# Substitutions in a nanobody against a Staphylococcaceae enzyme

The target was a pyridoxal phosphate-dependent enzyme from Staphylococcaceae, or possibly one domain of it.

Target sequence: MNRYITRGIANNLPNILQHQLWQLVSEREQEQTKDNTLVDYFHIFQFNTHRNQLYIKHKQERPAYVKTQKANINQPININKVYIIREDDVDLSYYIMLLPNEY

Starting nanobody, numbered sequentially along the chain: QVQLQESGGGLVQAGGSLRLSCAASGTSRSLSRMGWYRQAPGKEREFVAAISFVMIANYADSVKGRFTISRDNAKNTVYLQMNSLKPEDTAVYYCAVKLLGSRSPNPYDYWGQGTQVTVSS

Co-folded model of the target and the binder:
């Protein structure tokens, strides 16, 4: 399945963090499939710094899900939220990573 | 409450060209799928073309090579360039859009009112 990023992501989110977010999506969707849970294809990532460590809060809303973990980088970023959405078209399914102002 | 404004329809001779436009207003949301459908008198509405947020297009077999769909994401506008028009292309053309990230089971969230295209022989 193809993965796309917007210009805003390409210009502003470090590649290491992009890879980590993609891995988190893959892991979460595998968990949802194994648990026979309704798959929410809308992923919300919030970034917060606590004691000079960047954390990622991974959220879904239907059903509610929250998990927080350390980011794979420690450098400051100028983004506090990212979305990953799966789109299912007639002949095409894909993911897109985008900023809230691109949503 | 999204509003779709269609334009560019009209009367054209066979072999001619028209360009349809459909602008979505009333939302700050990006659009996922944008598409064109058509309905001739006494027939069911049929798929013409669609284009995704990531610029991947697909077409009905009857229009491949003659019609080109494109979109401008900054303007939330979809276009249909129709070349080599035939009398069989005569129909009301409808645009349709889906909001990015919509969980609706419907393939589109909003439909336009349609614009008439008439191709004379």
């Amino acid at each position: 399945m193809n993965r796309y990023i917007t210009r805003g992501i390409a210009n502003n989110l470090p590649n290491i963090l992009q890879h980590q977010l993609w891995q988190l999506v893959s892991e979460r969707e595998q968990e949802q499939t194994k648990d026979n849970t309704l798959v929410d294809y809308f992923h919300i990532f919030q970034f917060n710094t606590h004691r000079n460590q960047l954390y990622i809060k991974h959220k879904q809303e239907r059903p509610a899900y929250v998990k927080t973990q350390k980011a794979n980088i420690n450098q400051p970023i100028n983004i506090n939220k990212v979305y990953i959405i799966r789109e299912d078209d007639v002949d095409l399914s894909y993911y897109i990573m985008l900023l809230p102002n691109e949503y | 409450q999204v509003q779709l404004q269609e334009s560019g329809g009209g009367l054209v001779q066979a072999g001619g060209s028209l360009r349809l436009s459909c602008a979505a207003s009333g939302t700050s949301r990006s659009l996922s799928r944008m598409g064109w459908y058509r309905q001739a008198p006494g027939k069911e509405r049929e798929f013409v073309a669609a284009i995704s947020f990531v610029m991947i297009a697909n077409y009905a077999d009857s229009v491949k090579g003659r019609f080109t769909i494109s979109r401008d994401n900054a303007k939330n506008t979809v276009y249909l360039q129709m070349n080599s028009l035939k009398p069989e292309d005569t129909a009301v053309y409808y645009c349709a859009v889906k909001l990015l990230g919509s969980r609706s089971p419907n393939p589109y969230d909003y439909w336009g009112q349609g614009t008439q295209v008439t191709v004379s022989s």

All structures and changes in binding were computed, not measured.

## S28Y, S52G and R103S

With S28Y, S52G and R103S in place, predicted binding fell sharply relative to the starting nanobody. Originally, binder S28 grazed target Y103, S52 rested against target Y94, and R103 in CDR3 formed a salt bridge with target D40. The candidate could not be placed reliably, and no single substitution could be blamed.

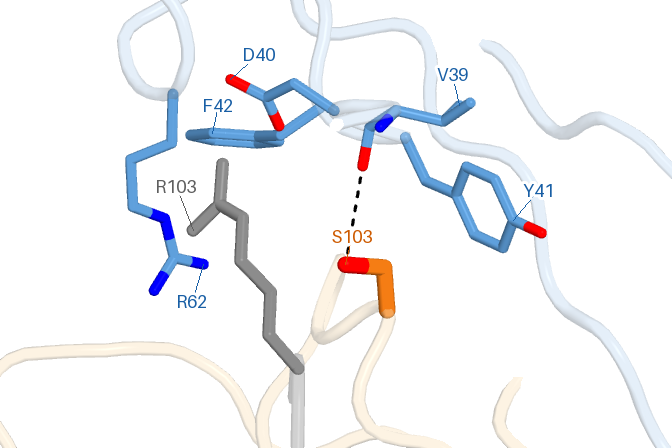
R103S, with the old side chain in gray, the new one in orange, and target residues including D40, F42 and R62 in blue. Here and below, any dashes link polar atoms that lie close in one sampled model; the text counts only contacts that most of the models share.

## V54L

In our computational screen, V54L was predicted to weaken binding. Both side chains at this CDR2 position lay against target Y4 and Y94, so the contacts did not explain the loss.

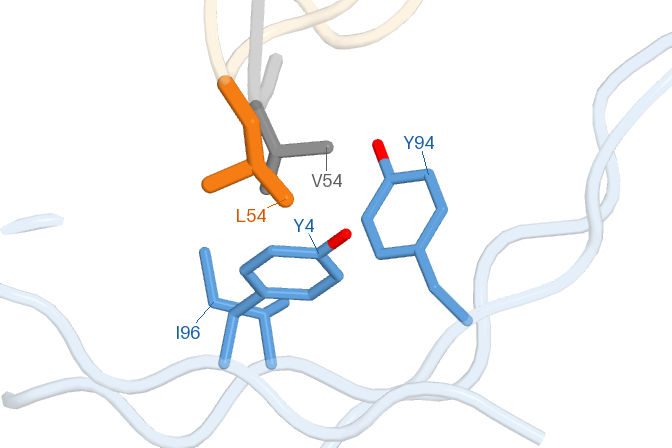
V54L beside target Y4, Y94 and I96.

## R29V, S30L and F53K

The R29V, S30L and F53K substitutions hurt modelled binding severely. In the current lead, CDR1 residues R29 and S30 hydrogen-bonded to target Y103 and the E102 backbone, respectively, while F53 in CDR2 contacted target I96. No dependable complex emerged; losing both polar side chains and putting a charge beside isoleucine may each have contributed.

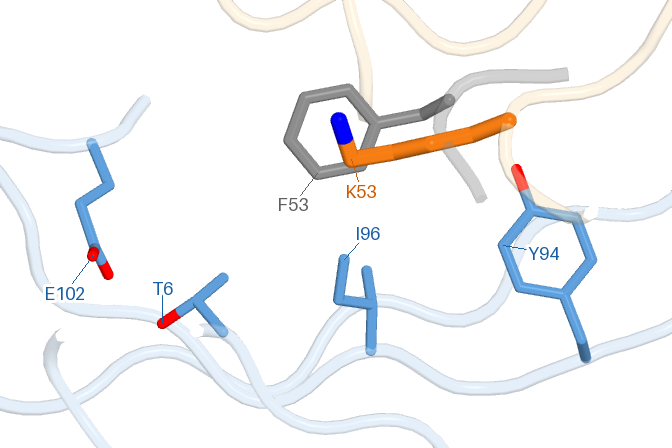
F53K beside target Y94, I96 and E102.

## S28Q, S52G and G101S

After S28Q, S52G and G101S, the binder showed lower predicted affinity than the current lead. Its Q28 still only grazed target Y103. In CDR3, S101 kept the backbone hydrogen bond to target E87 and reached target Y103, while L100 gained contact with target I85. Binder G52 lost contact with target Y94, possibly outweighing those additions.

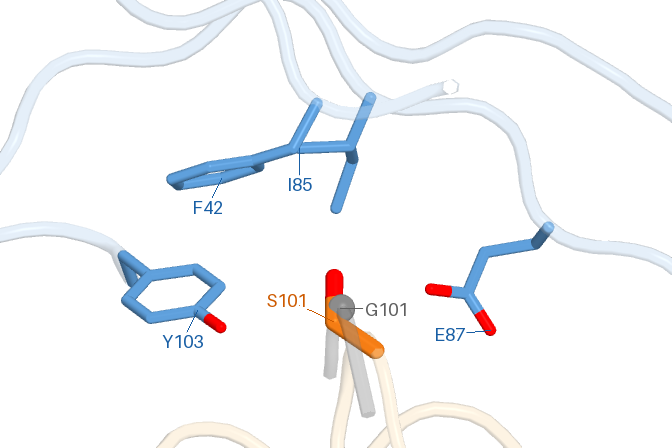
G101S among target F42, I85, E87 and Y103.

## R33K, I56V and G101E

Per the model, R33K, I56V and G101E probably lowered affinity. Binder K33 kept the salt bridge to target D89 but lost arginine's hydrogen bond to the D88 backbone. Binder V56 still met target L92, and E101 added contacts with target F42, I85 and Y103. However, binder R29 and S32 lost their hydrogen bonds and S52 its packing, suggesting a disturbed fit.

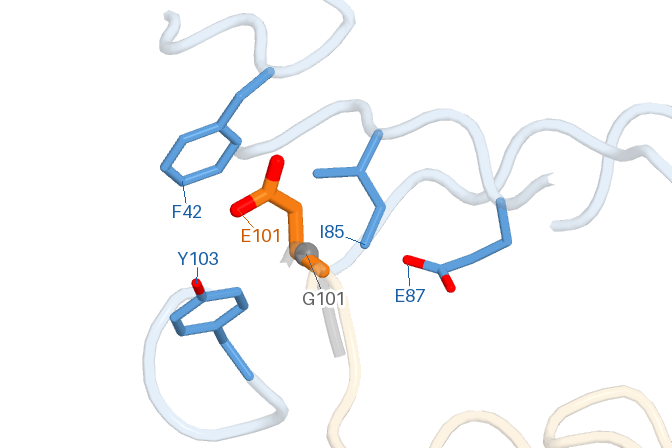
G101E among target F42, I85, E87 and Y103.

## R29F

With R29F in place, computed binding dropped steeply. Arginine had both hydrogen-bonded to target Y103 and lain against it, whereas the candidate had no reliable binding geometry. Phenylalanine lacks a side-chain donor, so the polar interaction may have been important.

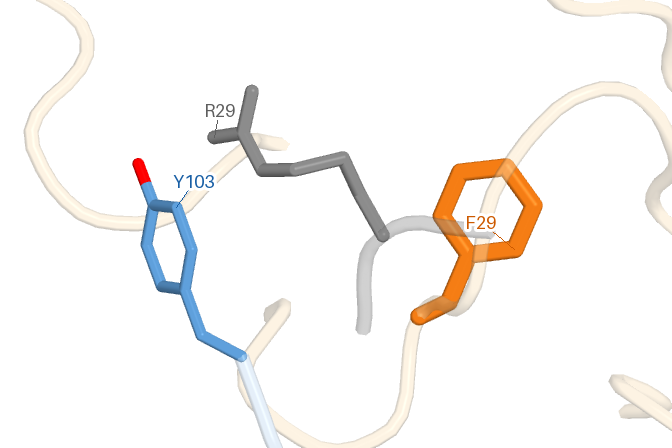
R29F, laid onto the earlier design's pose, beside target Y103.

## R103Y

Our screen predicted that R103Y would leave binding about unchanged, and it was not adopted. Tyrosine replaced the salt bridge to target D40 with a hydrogen bond and stayed against target R62. Relief of repulsion between the two arginines may have offset the lost attraction.

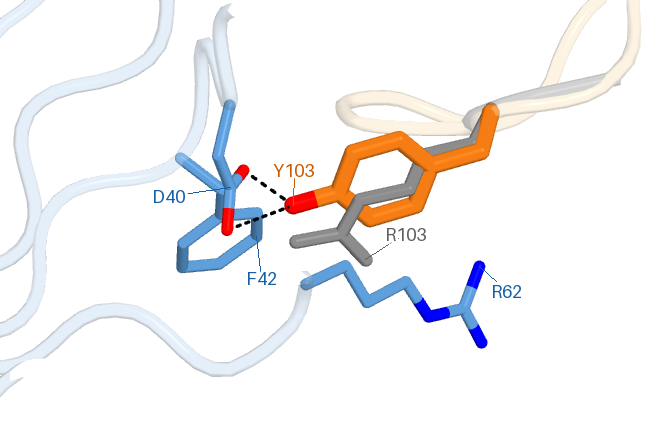
Binder R103Y beside target D40, F42 and R62.

## S32T

The S32T substitution in CDR1 hurt predicted binding. Threonine preserved the hydrogen bond to target E87 and added packing against it, but its extra methyl group may have crowded the site.

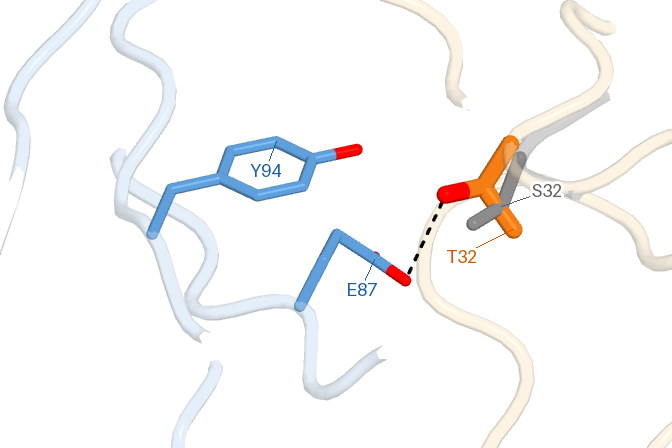
S32T beside target E87 and Y94.

## S32V

After S32V, the binder showed a large loss in computed affinity and could not be positioned with confidence. Valine is branched like threonine but has no hydroxyl for target E87, so it plausibly added crowding without polar compensation.

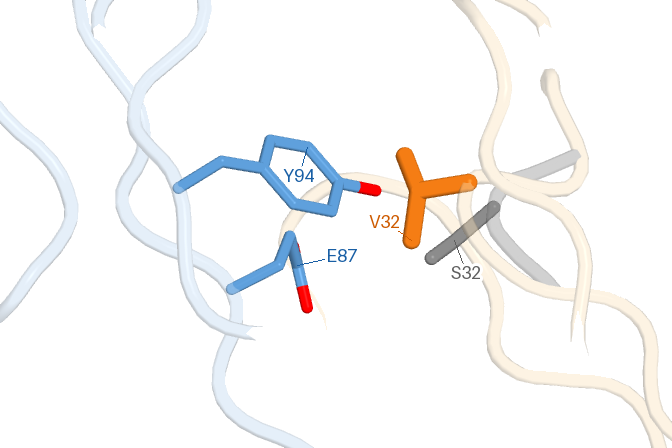
S32V beside target E87 and Y94.

## R33N, V54I and Y108W

Per the model, R33N, V54I and Y108W together boosted affinity, and this candidate became the current lead. In CDR1, N33 stayed against target D89 but gave up the salt bridge and the hydrogen bond to the target D88 backbone, which binder K98 now engaged. Binder I54 retained target Y4 and Y94, while W108 in CDR3 reached target V90, where tyrosine had made no lasting contact.

Binder S32 also gained packing against target E87, and S52 lost its contact with target Y94. The larger indole may have extended the nonpolar interface, but this candidate did not separate the substitutions' effects.

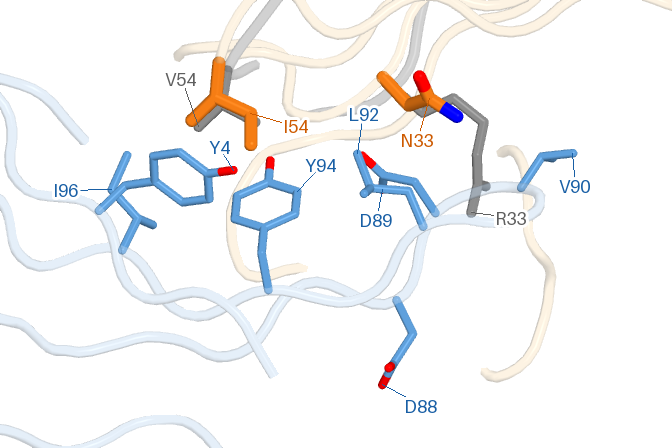
V54I and R33N with target residues including Y4, D88, D89 and Y94.

## S32G

With S32G in place, predicted binding rose, and the substitution joined the current lead. Glycine gave up the hydrogen bond to target E87 and scarcely reached that residue, while binder L100 shifted from target Y103 to I85. Given the threonine and valine results, small size seemed to matter more here than hydrogen bonding.

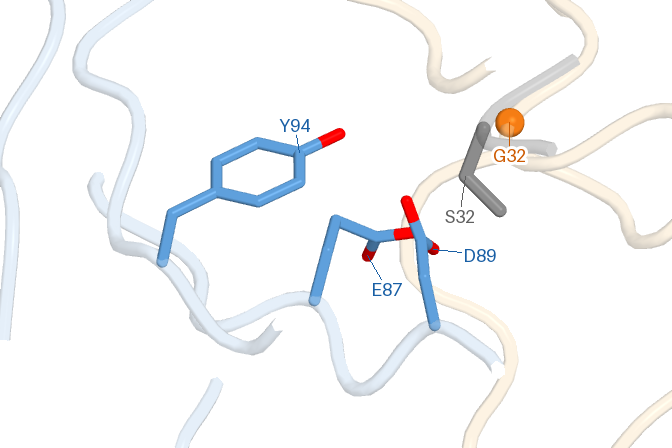
S32G beside target E87, D89 and Y94.

## S30K, N58R and L99K

In our screen, S30K, N58R and L99K were predicted to weaken binding. Binder N58 had only brushed target L92, whereas R58 formed a salt bridge and a hydrogen bond with target D91. Binder K99, like leucine, hardly met target E87. Binder K30 contacted target Y103 but lost the hydrogen bond to the E102 backbone, a possible source of the decline.

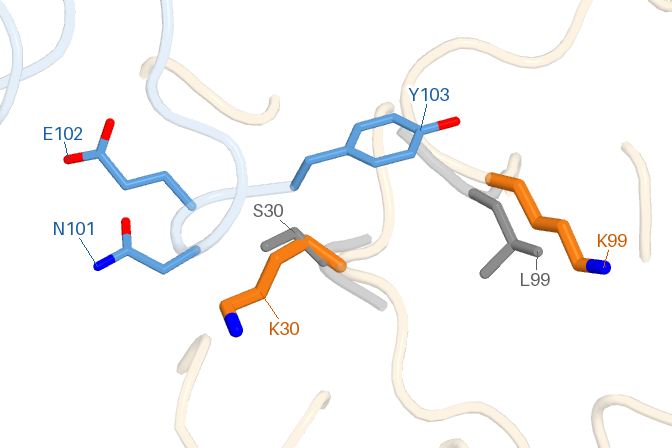
S30K and L99K with target N101, E102 and Y103.

## N33Q, L100M and R103Y

The N33Q, L100M and R103Y combination hurt modelled binding. Binder Q33 added a hydrogen bond to the target V90 backbone, and M100 traded target E87 for target Y103. The new tyrosine hydrogen-bonded to the target V39 backbone, but arginine's salt bridge to target D40 and packing against F42 and R62 disappeared. R103Y alone had been neutral in the starting nanobody, so the cause remained unclear.

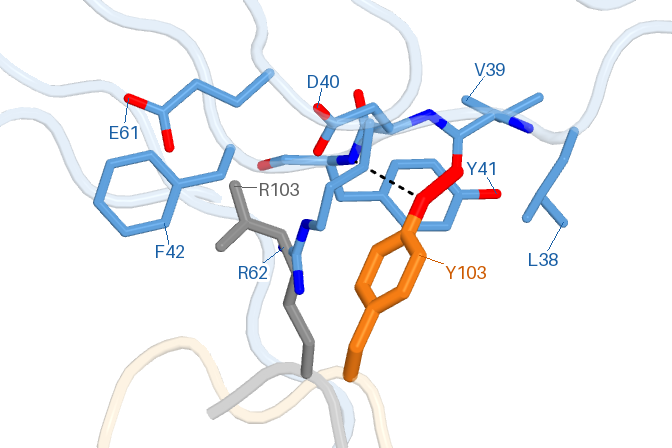
Binder R103Y near target V39, D40, Y41, F42 and R62.

## S30D

After S30D, predicted affinity was far below that of the current lead. The hydrogen bond to the target E102 backbone vanished, and binder R103 lost its packing against target F42 and R62. Aspartate cannot replace serine as a donor and may also have been repelled by the glutamate.

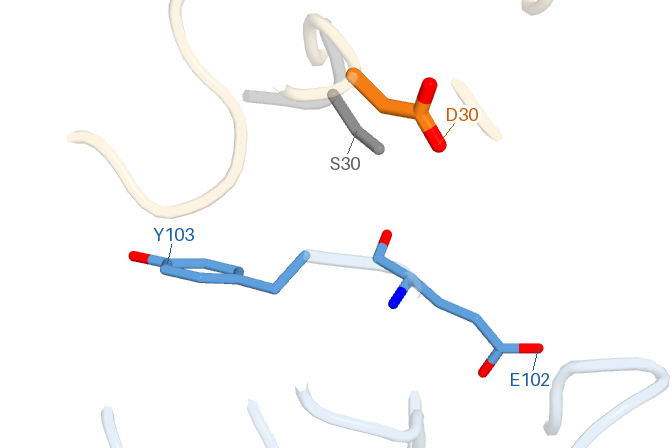
S30D beside target E102 and Y103.

## F53L

Per the model, F53L probably lowered affinity. Phenylalanine had sat against target I96, but leucine only skimmed I96 and Y94. Binder L100 and W108 also lost contact with target I85 and V90, respectively, suggesting that the ring helped seat the wider interface.

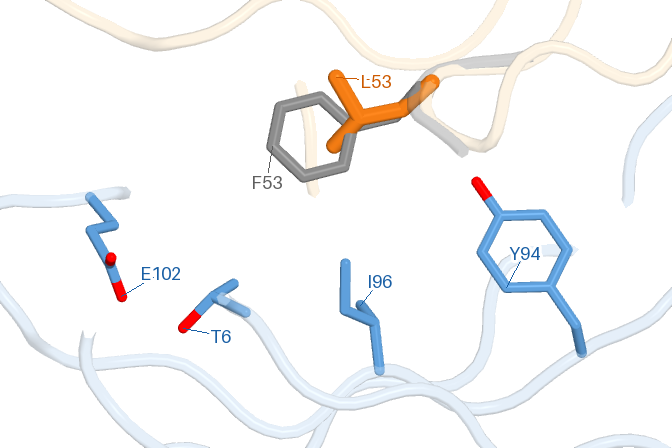
F53L beside target T6, Y94 and I96.

## N33R

With N33R in place, computed binding fell sharply. Restoring arginine recovered the salt bridge to target D89, but binder W108 lost contact with target V90. This reversion supported asparagine in the current lead, perhaps because a shorter side chain allowed tryptophan to settle.

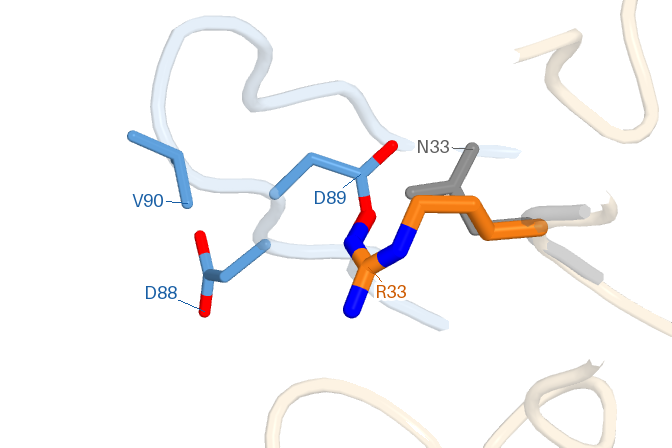
N33R beside target D88, D89 and V90.

## N33D, F53Y and G101S

Our screen predicted that N33D, F53Y and G101S would greatly weaken binding. Binder D33 and Y53 added hydrogen bonds to the target backbone at V90 and E102, respectively, and S101 again reached target Y103. However, D33 placed a negative charge beside target D89. Repulsion was a plausible explanation, though it was not tested in isolation.

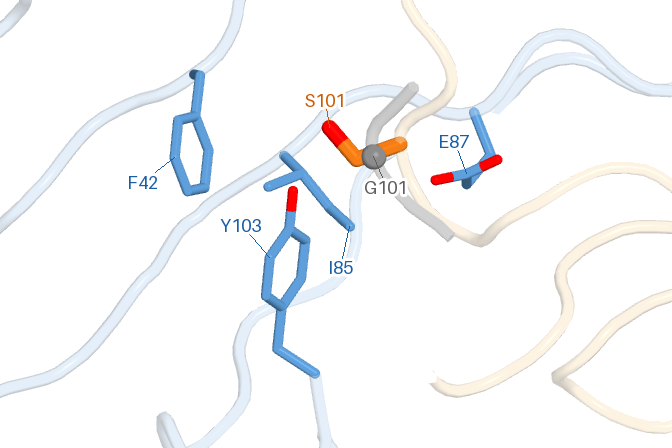
G101S with target F42, I85, E87 and Y103.

## R29L, G32R and R103K

After R29L, G32R and R103K, the binder showed a large predicted loss in affinity, and no trustworthy complex was obtained. Lysine preserved the charge that had paired with target D40, but leucine removed the donor for target Y103, and arginine added bulk near target E87. The latter two resembled earlier unfavorable substitutions, although their shares were unresolved.

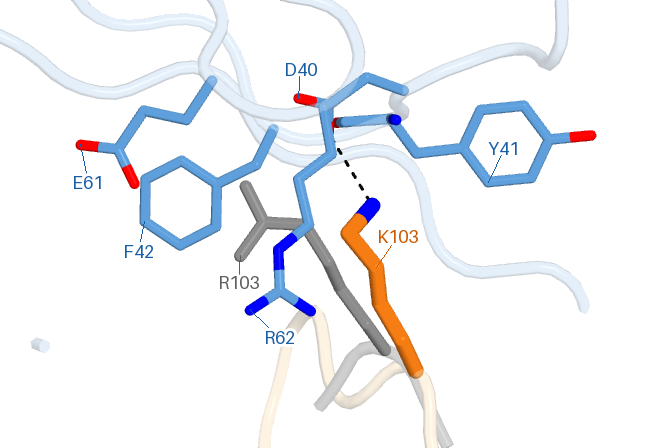
Binder R103K near target D40, F42, E61 and R62.

## Final design: S32G, R33N, V54I and Y108W

The best design carried these four substitutions. Its predicted binding was far better than that of the starting nanobody, and its interface was modelled with confidence.

Final sequence: QVQLQESGGGLVQAGGSLRLSCAASGTSRSLGNMGWYRQAPGKEREFVAAISFIMIANYADSVKGRFTISRDNAKNTVYLQMNSLKPEDTAVYYCAVKLLGSRSPNPWDYWGQGTQVTVSS

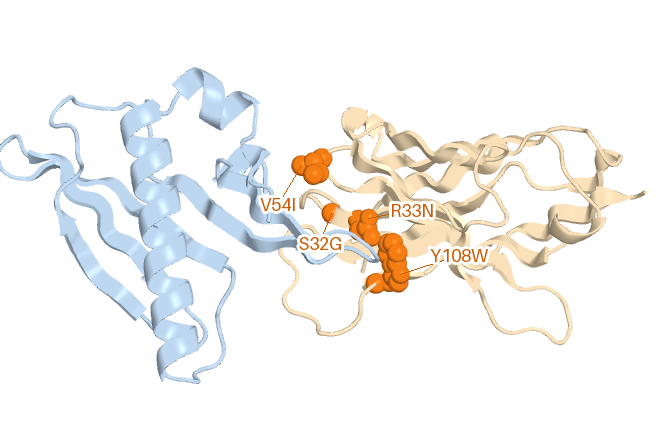
The whole final complex, with the target in pale blue, the binder in pale orange and the side chains that differ from the start as orange spheres.

The predictions favored a binder that covered the target's nonpolar side chains with aromatic and branched residues: F53 on target I96, I54 on target Y4 and Y94, I56 on target L92, L100 on target I85, and W108 with framework F47 on target V90. The individual benefits of I54 and W108 were not established.

The favored polar anchors were binder R29 on target Y103, S30 on the target E102 backbone, and the G101 backbone on target E87. Binder R103 paired with target D40, although tyrosine served about as well in the starting nanobody. Beside the target's acidic E87 to D89 stretch, the predictions preferred glycine at binder position 32 and short, neutral asparagine at 33.

They disfavored nonpolar replacements at binder position 29, aspartate at 30, bulk at 32, a return to arginine at 33, and leucine at 53 or 54. An added salt bridge or hydrogen bond did not reliably improve predicted binding, particularly when existing contacts were lost.